Client: The target is a four helix bundle protein from Blastocatellia: MDKFELEKRTKRFALRIIAFAASLPQSKACAVIEYQLVKAGTSVGANYREANRGESRADFSHKIAIVEKECSESQYWLELCEEAELGNRDQRRWLLQESGELLAIFTSVGRSTKANRVRA

The starting design is an 89-residue minibinder: GLSPPELRARYAEIDKVWKKVEVKKNKALANFEEALDEDEAGDKDPDNTEEEEREREAKVMRKLARLLGFGQAAKFLEGQMNAIEAALQ

The predicted pose of the binder on its target:
């Protein structure tokens, strides 16, 4: 998967997060979940795009660590929604699976970047 | 100022508008989800052109803008209803 395909995929993830967040009940507790989930979920693609604009391998590695953090945080809020049965079930489960796949991709990218820095 | 019966009547009027906005918001959400599905499906089509891709992306952004607009309107009306509830305390 090239970087442009992954940028598109992370943008779609962000848009699907926004759609799912719009389906959450209107309560104070759900408002907190909505804010945190949208913030984390939209930050995945934003930080990945910035990583691709980095001038060094160290800049890239640092930004990828931030992307991993945002994926993991998105996954956490989605897990809370799953356990509390909040929002649209099909969208929630798709996002849970997608957040896990993105986390695995970025974990692999991060390990590869670190290995190349150490051995190069 | 408004009496309690007048405040309750105003609340009821705003609530009717809020319910209509919520229906439109839910429809806008469904339309946005459909546009996202179409964009993803089109991206998998090996015959997909760059022009078709741009058109699908533009449609997604238009549906998002509409969803956000109705969301904003609903939030504004909720604020007005909350203010009336506080005045009735």
């Amino acid at each position: 998967m090239d970087k442009f395909e992954l940028e598109k995929r992370t943008k779609r993830f962000a848009l699907r997060i926004i759609a799912f967040a719009a389906s959450l009940p209107q309560s104070k507790a759900c408002a907190v979940i909505e804010y945190q989930l949208v913030k984390a979920g939209t930050s995945v693609g934003a930080n990945y795009r910035e990583a691709n604009r980095g001038e060094s391998r160290a800049d890239f590695s640092h930004k990828i660590a931030i992307v991993e953090k945002e994926c993991s945080e998105s996954q956490y809020w989605l897990e809370l929604c799953e356990e509390a049965e909040l929002g649209n079930r099909d969208q929630r489960r798709w996002l849970l699976q997608e957040s896990g796949e993105l986390l695995a991709i970025f974990t692999s990218v991060g390990r590869s970047t670190k290995a190349n820095r150490v051995r190069a | 100022g408004l009496s309690p019966p007048e405040l309750r009547a105003r609340y009821a009027e705003i609530d009717k508008v809020w319910k209509k906005v919520e229906v439109k918001k839910n429809k806008a959400l469904a339309n946005f989800e459909e546009a996202l599905d179409e964009d993803e499906a089109g991206d998998k089509d090996p015959d997909n052109t760059e022009e078709e891709e741009r058109e699908r992306e533009a449609k997604v952004m238009r549906k998002l803008a509409r969803l956000l607009g109705f969301g904003q309107a609903a939030k504004f009306l909720e604020g007005q209803m909350n203010a009336i509830e506080a005045a009735l305390q």

Where do they meet?

Consultant: On a mostly helical face of the target. Binder Leu29, Phe32 and Leu36 in helix 1 and Leu67 in helix 2 cover a largely nonpolar patch around target Leu15, Ala19 and Ala22. Beside it, acidic binder residues pair with target Lys8, Arg12 and Arg16. All structures and binding effects here are computed predictions, not laboratory measurements.

Client: What does p.Leu36Trp do in binder helix 1?

Consultant: It is predicted to destabilize the complex severely. Leucine rests against target Leu15 and Arg16, whereas the tryptophan candidate has no reliable bound arrangement. The double ring may be too bulky for that space. The starting sequence remains the working design.

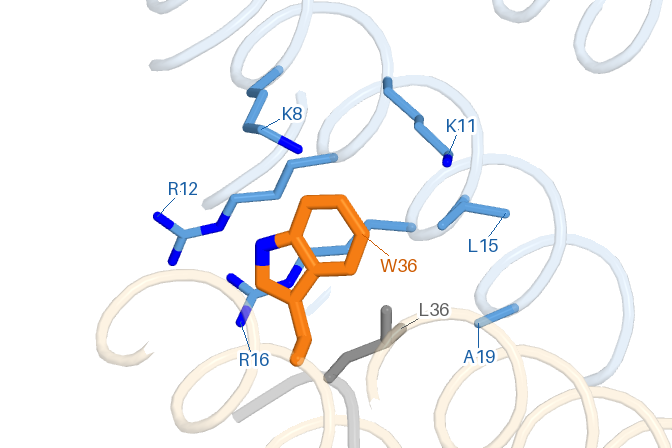
The replacement p.Leu36Trp, old side chain in gray and new in orange, with target residues including Arg12, Leu15 and Arg16 in blue. Here and below, any dashes link polar atoms that lie close in one sampled model; the discussion ignores those that don't recur across predictions.

Client: And p.Lys25Phe, in the same helix?

Consultant: Predicted affinity is much higher. Lysine only grazes target Ala22 and Gln26, while phenylalanine settles against Ala22 and Ser23, whose small side chains plausibly leave room for a flat ring. The binder also shifts: its Leu29 trades target Ala19 and Ser23 for Asn88 and Gln91, and its Leu36 trades target Leu15 for Arg12. This candidate becomes the working design.

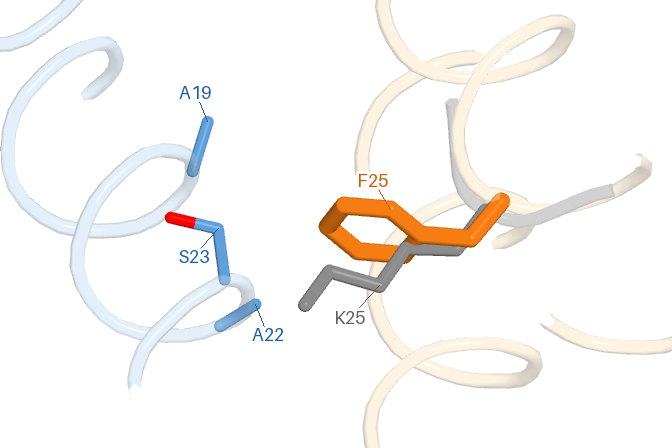
The replacement p.Lys25Phe near target Ala19, Ala22 and Ser23, with the old binder overlaid on the new pose.

Client: How does p.Leu67Met fare in helix 2?

Consultant: It has far lower predicted affinity. In the working design leucine lies against target Ala19, but methionine only brushes Ala22. Binder Leu29, Leu36 and Leu64 also lose their respective contacts with target Asn88, Arg12 and Ala19. Leucine's branched shape may seat the helix better than a flexible chain does.

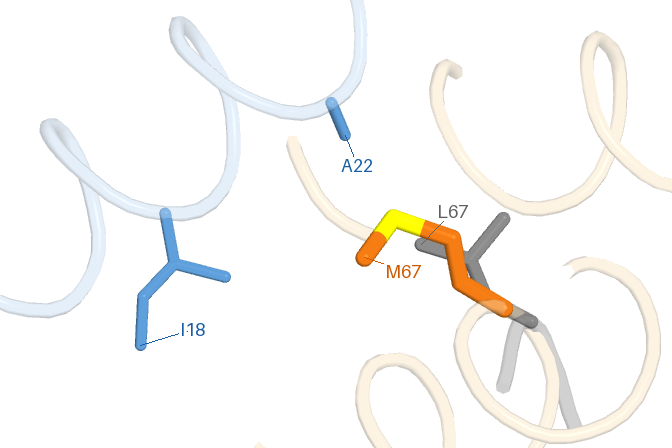
The replacement p.Leu67Met near target Ile18 and Ala22, with the old binder overlaid on the new pose.

Client: What about p.Phe25Ser?

Consultant: Serine is predicted to destabilize the complex greatly. It keeps no lasting contact with the target, probably being too short to cover Ala22 and Ser23 as the ring does. The binder shifts, its Leu29 returning to target Ala19, Ala22 and Ser23 and its Leu36 leaving Arg12. Phe25 stays.

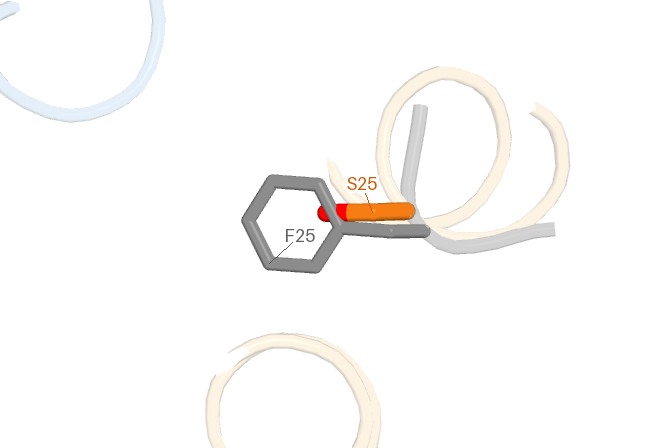
The replacement p.Phe25Ser, with the old binder overlaid on the new pose and no target residue near enough to draw.

Client: What happens with p.Leu29Gln in helix 1?

Consultant: Predicted affinity is about the same. Leucine leans on target Asn88 and Gln91, while glutamine lies against Gln91 and hydrogen-bonds to it. This polar spot seems to accept either side chain, and the working design keeps leucine.

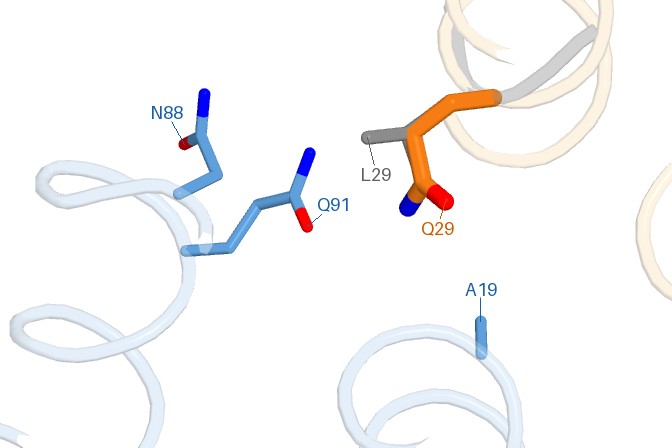
The replacement p.Leu29Gln with target Ala19, Asn88 and Gln91.

Client: And p.Leu68Val in helix 2?

Consultant: That is predicted to stabilize the complex. Leucine sits against target Ile18, and the shorter valine only skims Ile18 and Ala22, so its own contacts do not explain the gain. However, binder Leu64 now reaches target Leu15, suggesting that less bulk lets a neighbor settle in. The working design now carries p.Lys25Phe + p.Leu68Val.

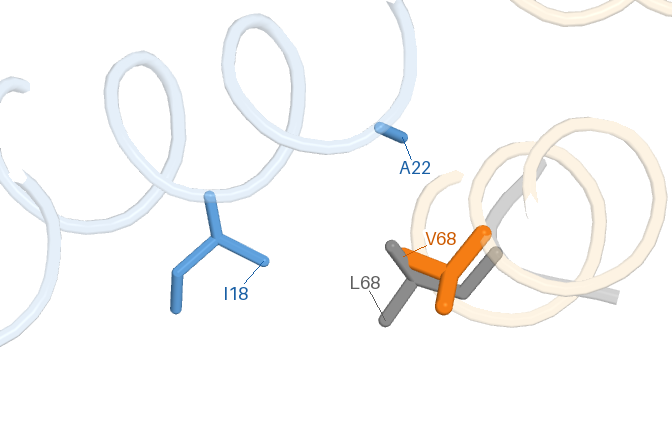
The replacement p.Leu68Val with target Ile18 and Ala22.

Client: How does p.Phe25Ile compare with that?

Consultant: Its predicted affinity is far lower. Phenylalanine covers target Ala22 and Ser23, but with isoleucine the binder cannot be placed with confidence. Being hydrophobic is apparently not enough here, and a chain that branches next to the backbone may be a poor substitute for a flat ring.

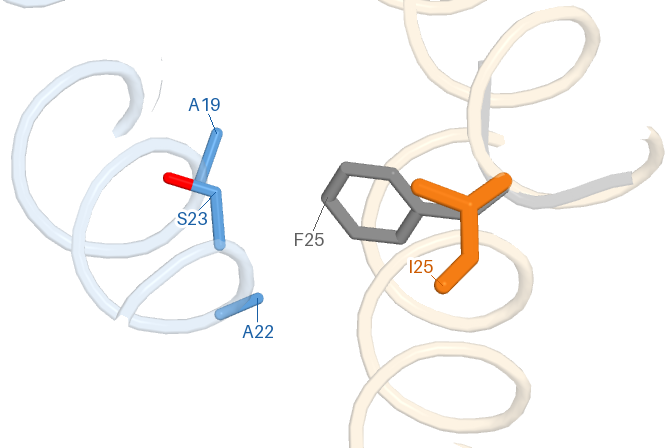
The p.Phe25Ile candidate overlaid on the earlier pose, with target Ala19, Ala22 and Ser23.

Client: What does p.Glu53Arg, a charge reversal in helix 2, do?

Consultant: It leaves predicted affinity essentially unchanged. Glutamate forms a salt bridge with target Lys8, which arginine hardly reaches. That bridge seems to contribute little, perhaps because water competes for the charges. Glu53 is retained.

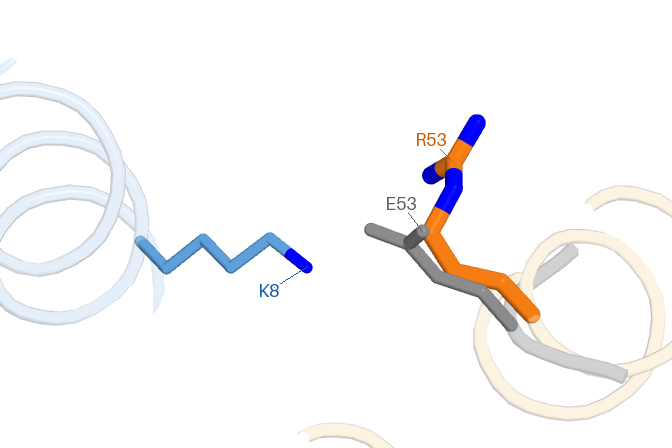
The replacement p.Glu53Arg with target Lys8.

Client: And p.Phe25Lys, which restores the starting residue?

Consultant: The complex is predicted to be strongly destabilized. Lysine makes only glancing contact with target Ala22 and Ser23, where the ring fits closely. Binder Leu36 also loses target Arg12, and binder Met61 and Leu64 lose target Leu15. The ring thus appears to matter with Val68 present too.

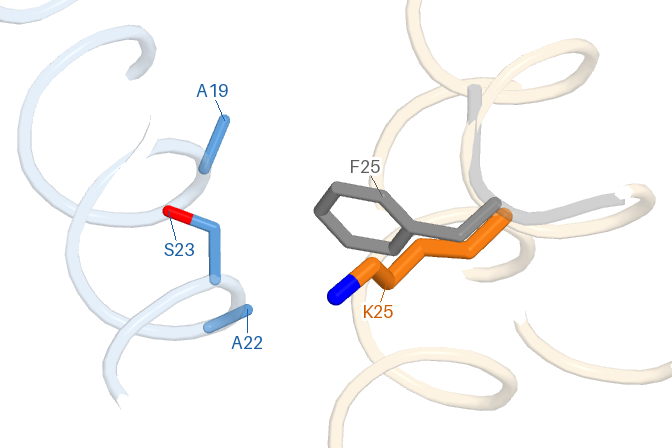
The replacement p.Phe25Lys with target Ala19, Ala22 and Ser23.

Client: What comes of p.Asn82Gln, toward the end of helix 2?

Consultant: No real change in affinity is predicted. Either amide hydrogen-bonds to the backbone of target Gln26, in a loop, so the extra length seems to be accommodated without adding anything. The working design keeps asparagine.

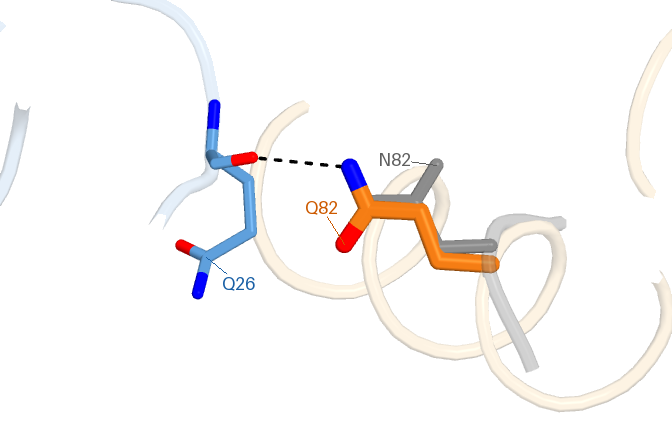
The replacement p.Asn82Gln with target Gln26.

Client: How about p.Val60Gly in that helix?

Consultant: Predicted affinity is much lower. Valine scarcely meets target Leu15, yet the glycine candidate finds no dependable binding position. So faint a contact does not explain the loss. Glycine may instead loosen the helix or leave a gap in the binder's own packing.

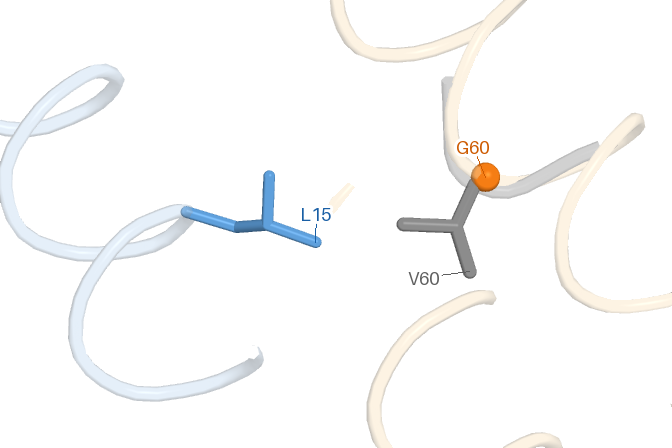
The p.Val60Gly candidate overlaid on the earlier pose, with target Leu15.

Client: And p.Lys75Leu, also in helix 2?

Consultant: A large destabilization is predicted. Lysine lies along target Leu24 and Gln26, hydrogen-bonds to the backbone of Ala21 and forms a salt bridge with Glu34. With leucine, the binder's placement becomes uncertain. Leucine offers nonpolar surface, but lacks the reach and charged tip that this spot probably needs.

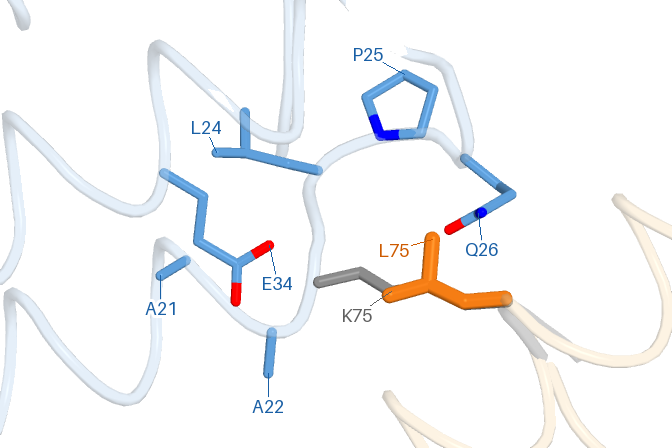
The p.Lys75Leu candidate overlaid on the earlier pose, with target residues including Ala21, Leu24, Gln26 and Glu34.

Client: Back in helix 1, what does p.Phe32Asp give?

Consultant: Far lower predicted affinity. Phenylalanine spans target Leu15, Arg16 and Ala19, and no convincing complex emerges with aspartate. Although target Arg16 is close, a short acid probably cannot make up for the lost nonpolar cover, and burying its charge would be costly.

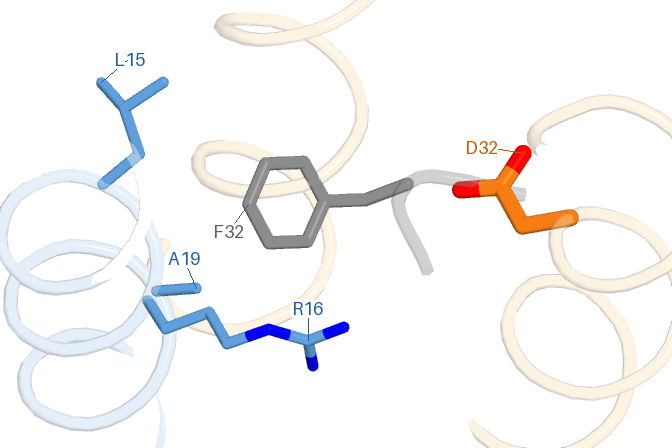
The p.Phe32Asp candidate overlaid on the earlier pose, with target Leu15, Arg16 and Ala19.

Client: Where does p.Phe25Val come out?

Consultant: It is predicted to destabilize the complex markedly. The ring's contact with target Ala22 and Ser23 disappears, and valine forms nothing persistent in its place. Like isoleucine, it is nonpolar and branched, and it likely lacks the length and breadth to cover that surface.

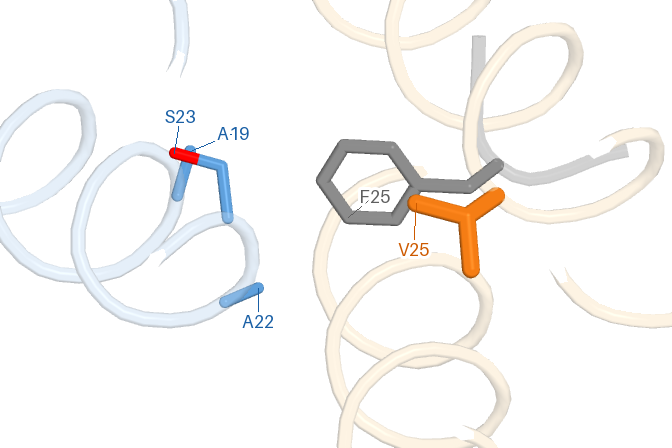
The replacement p.Phe25Val with target Ala19, Ala22 and Ser23.

Client: What is the effect of p.Glu40His in helix 1?

Consultant: Affinity is predicted to be far lower. Glutamate rests against target Arg12 in the working design, while the histidine candidate has no well-defined bound position. Even without a salt bridge, a negative charge may suit this basic stretch better than a mostly neutral ring.

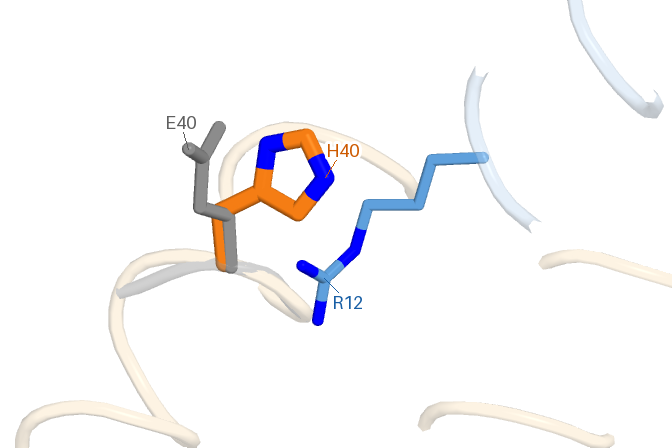
The p.Glu40His candidate overlaid on the earlier pose, with target Arg12.

Client: And p.Gly71Val in helix 2?

Consultant: This replacement is predicted to destabilize the complex severely. Glycine just brushes target Ala22, and with valine there is no trustworthy fit. The helices probably pass too closely here to admit a branched side chain, so a light contact need not mean spare room.

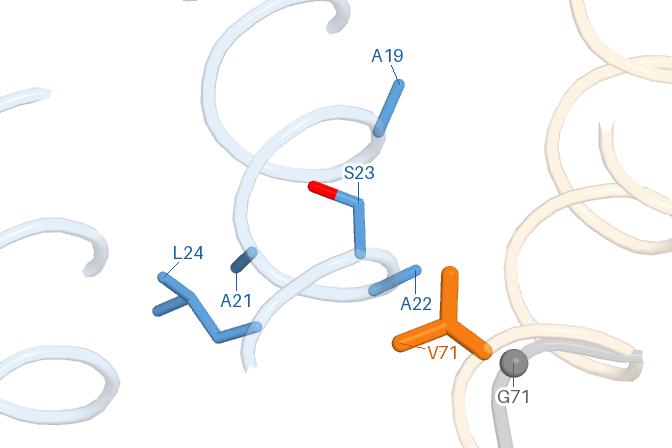
The p.Gly71Val candidate overlaid on the earlier pose, with target residues including Ala21, Ala22 and Ser23.

Client: What about p.Glu53Gln?

Consultant: Predicted affinity holds roughly steady. The salt bridge to target Lys8 becomes a hydrogen bond. Together with the arginine candidate, this suggests that charge matters little at binder position 53. The working design still has glutamate.

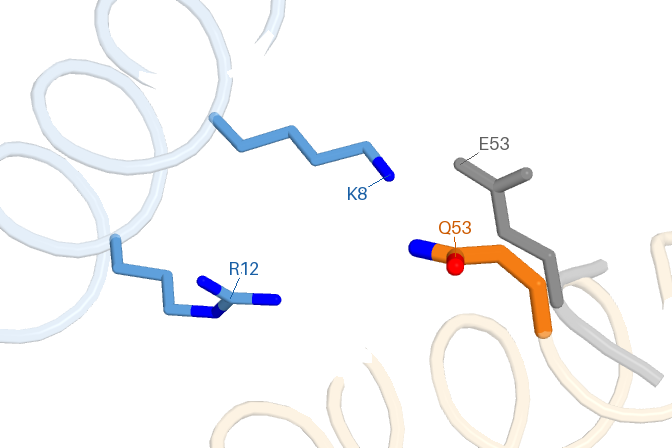
The replacement p.Glu53Gln with target Lys8 and Arg12.

Client: How does p.Phe32Lys do?

Consultant: Its predicted affinity is much lower. The binder adopts a different pose: in place of the ring's contacts with target Leu15, Arg16 and Ala19, lysine hydrogen-bonds to target Thr42, Ser43 and the backbone of Lys39. Its charge is plausibly unwelcome on a nonpolar patch bordered by arginine.

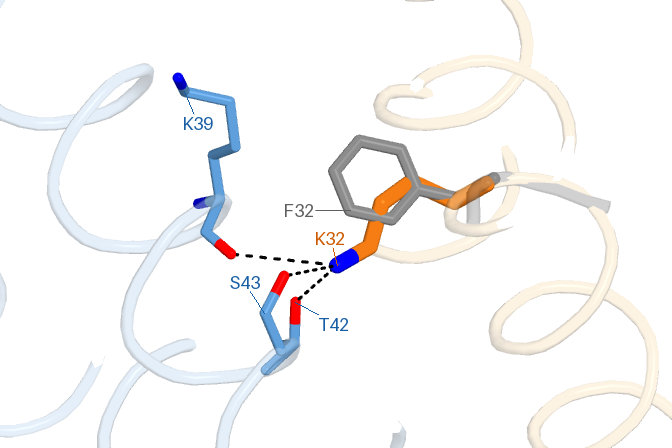
The replacement p.Phe32Lys near target Lys39, Thr42 and Ser43, with the old binder overlaid on the new pose.

Client: And p.Phe32Asn?

Consultant: Asparagine is predicted to destabilize the complex greatly. Without the ring over target Leu15, Arg16 and Ala19, the binder has no credible placement. Acidic, basic and neutral polar replacements all fare badly, which points to the lost hydrophobic bulk as their shared problem.

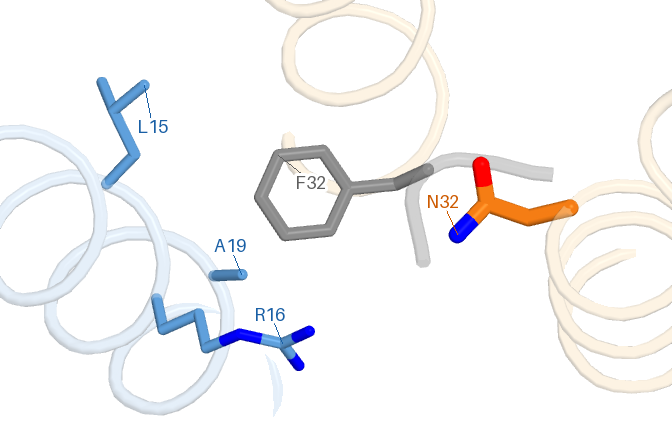
The p.Phe32Asn candidate overlaid on the earlier pose, with target Leu15, Arg16 and Ala19.

Client: Which design is best overall?

Consultant: The one carrying p.Lys25Phe + p.Leu68Val. Its predicted affinity is much higher than the starting design's, and its interface is modelled with confidence. Its sequence is: GLSPPELRARYAEIDKVWKKVEVKFNKALANFEEALDEDEAGDKDPDNTEEEEREREAKVMRKLARLVGFGQAAKFLEGQMNAIEAALQ

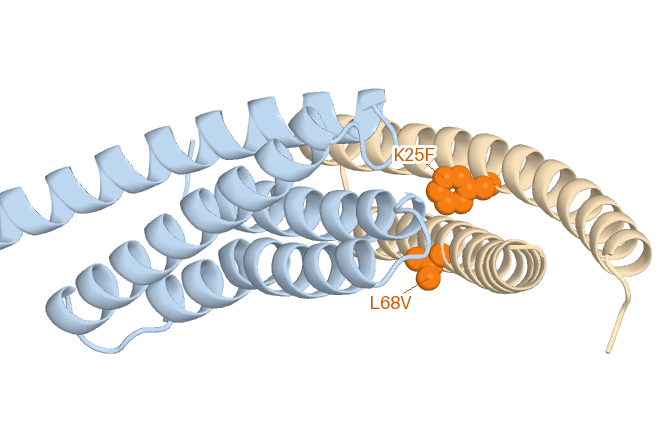
The whole final complex, with the target pale blue, the binder pale orange and the side chains that differ from the start as orange spheres.

Client: So what does this target want from a binder?

Consultant: The predictions favor phenylalanine at binder position 25, over target Ala22 and Ser23, and at position 32, over target Leu15, Arg16 and Ala19. Around those rings, shape seems to count: they prefer leucine at binder positions 36 and 67, valine at 60 and 68, and glycine at 71. They also favor binder Lys75 reaching the target's loop and Glu34, and binder Glu40 beside target Arg12. Binder Asp37, Asp39 and Asp43 pair with the target's basic stretch, though no candidate tests them. Binder positions 29, 53 and 82 tolerate the replacements tried.

The predictions argue against polar or branched aliphatic substitutes for the binder's Phe25, polar ones for Phe32, tryptophan at 36, methionine at 67, glycine at 60, added bulk at 71, and giving up the charged side chains at 40 and 75.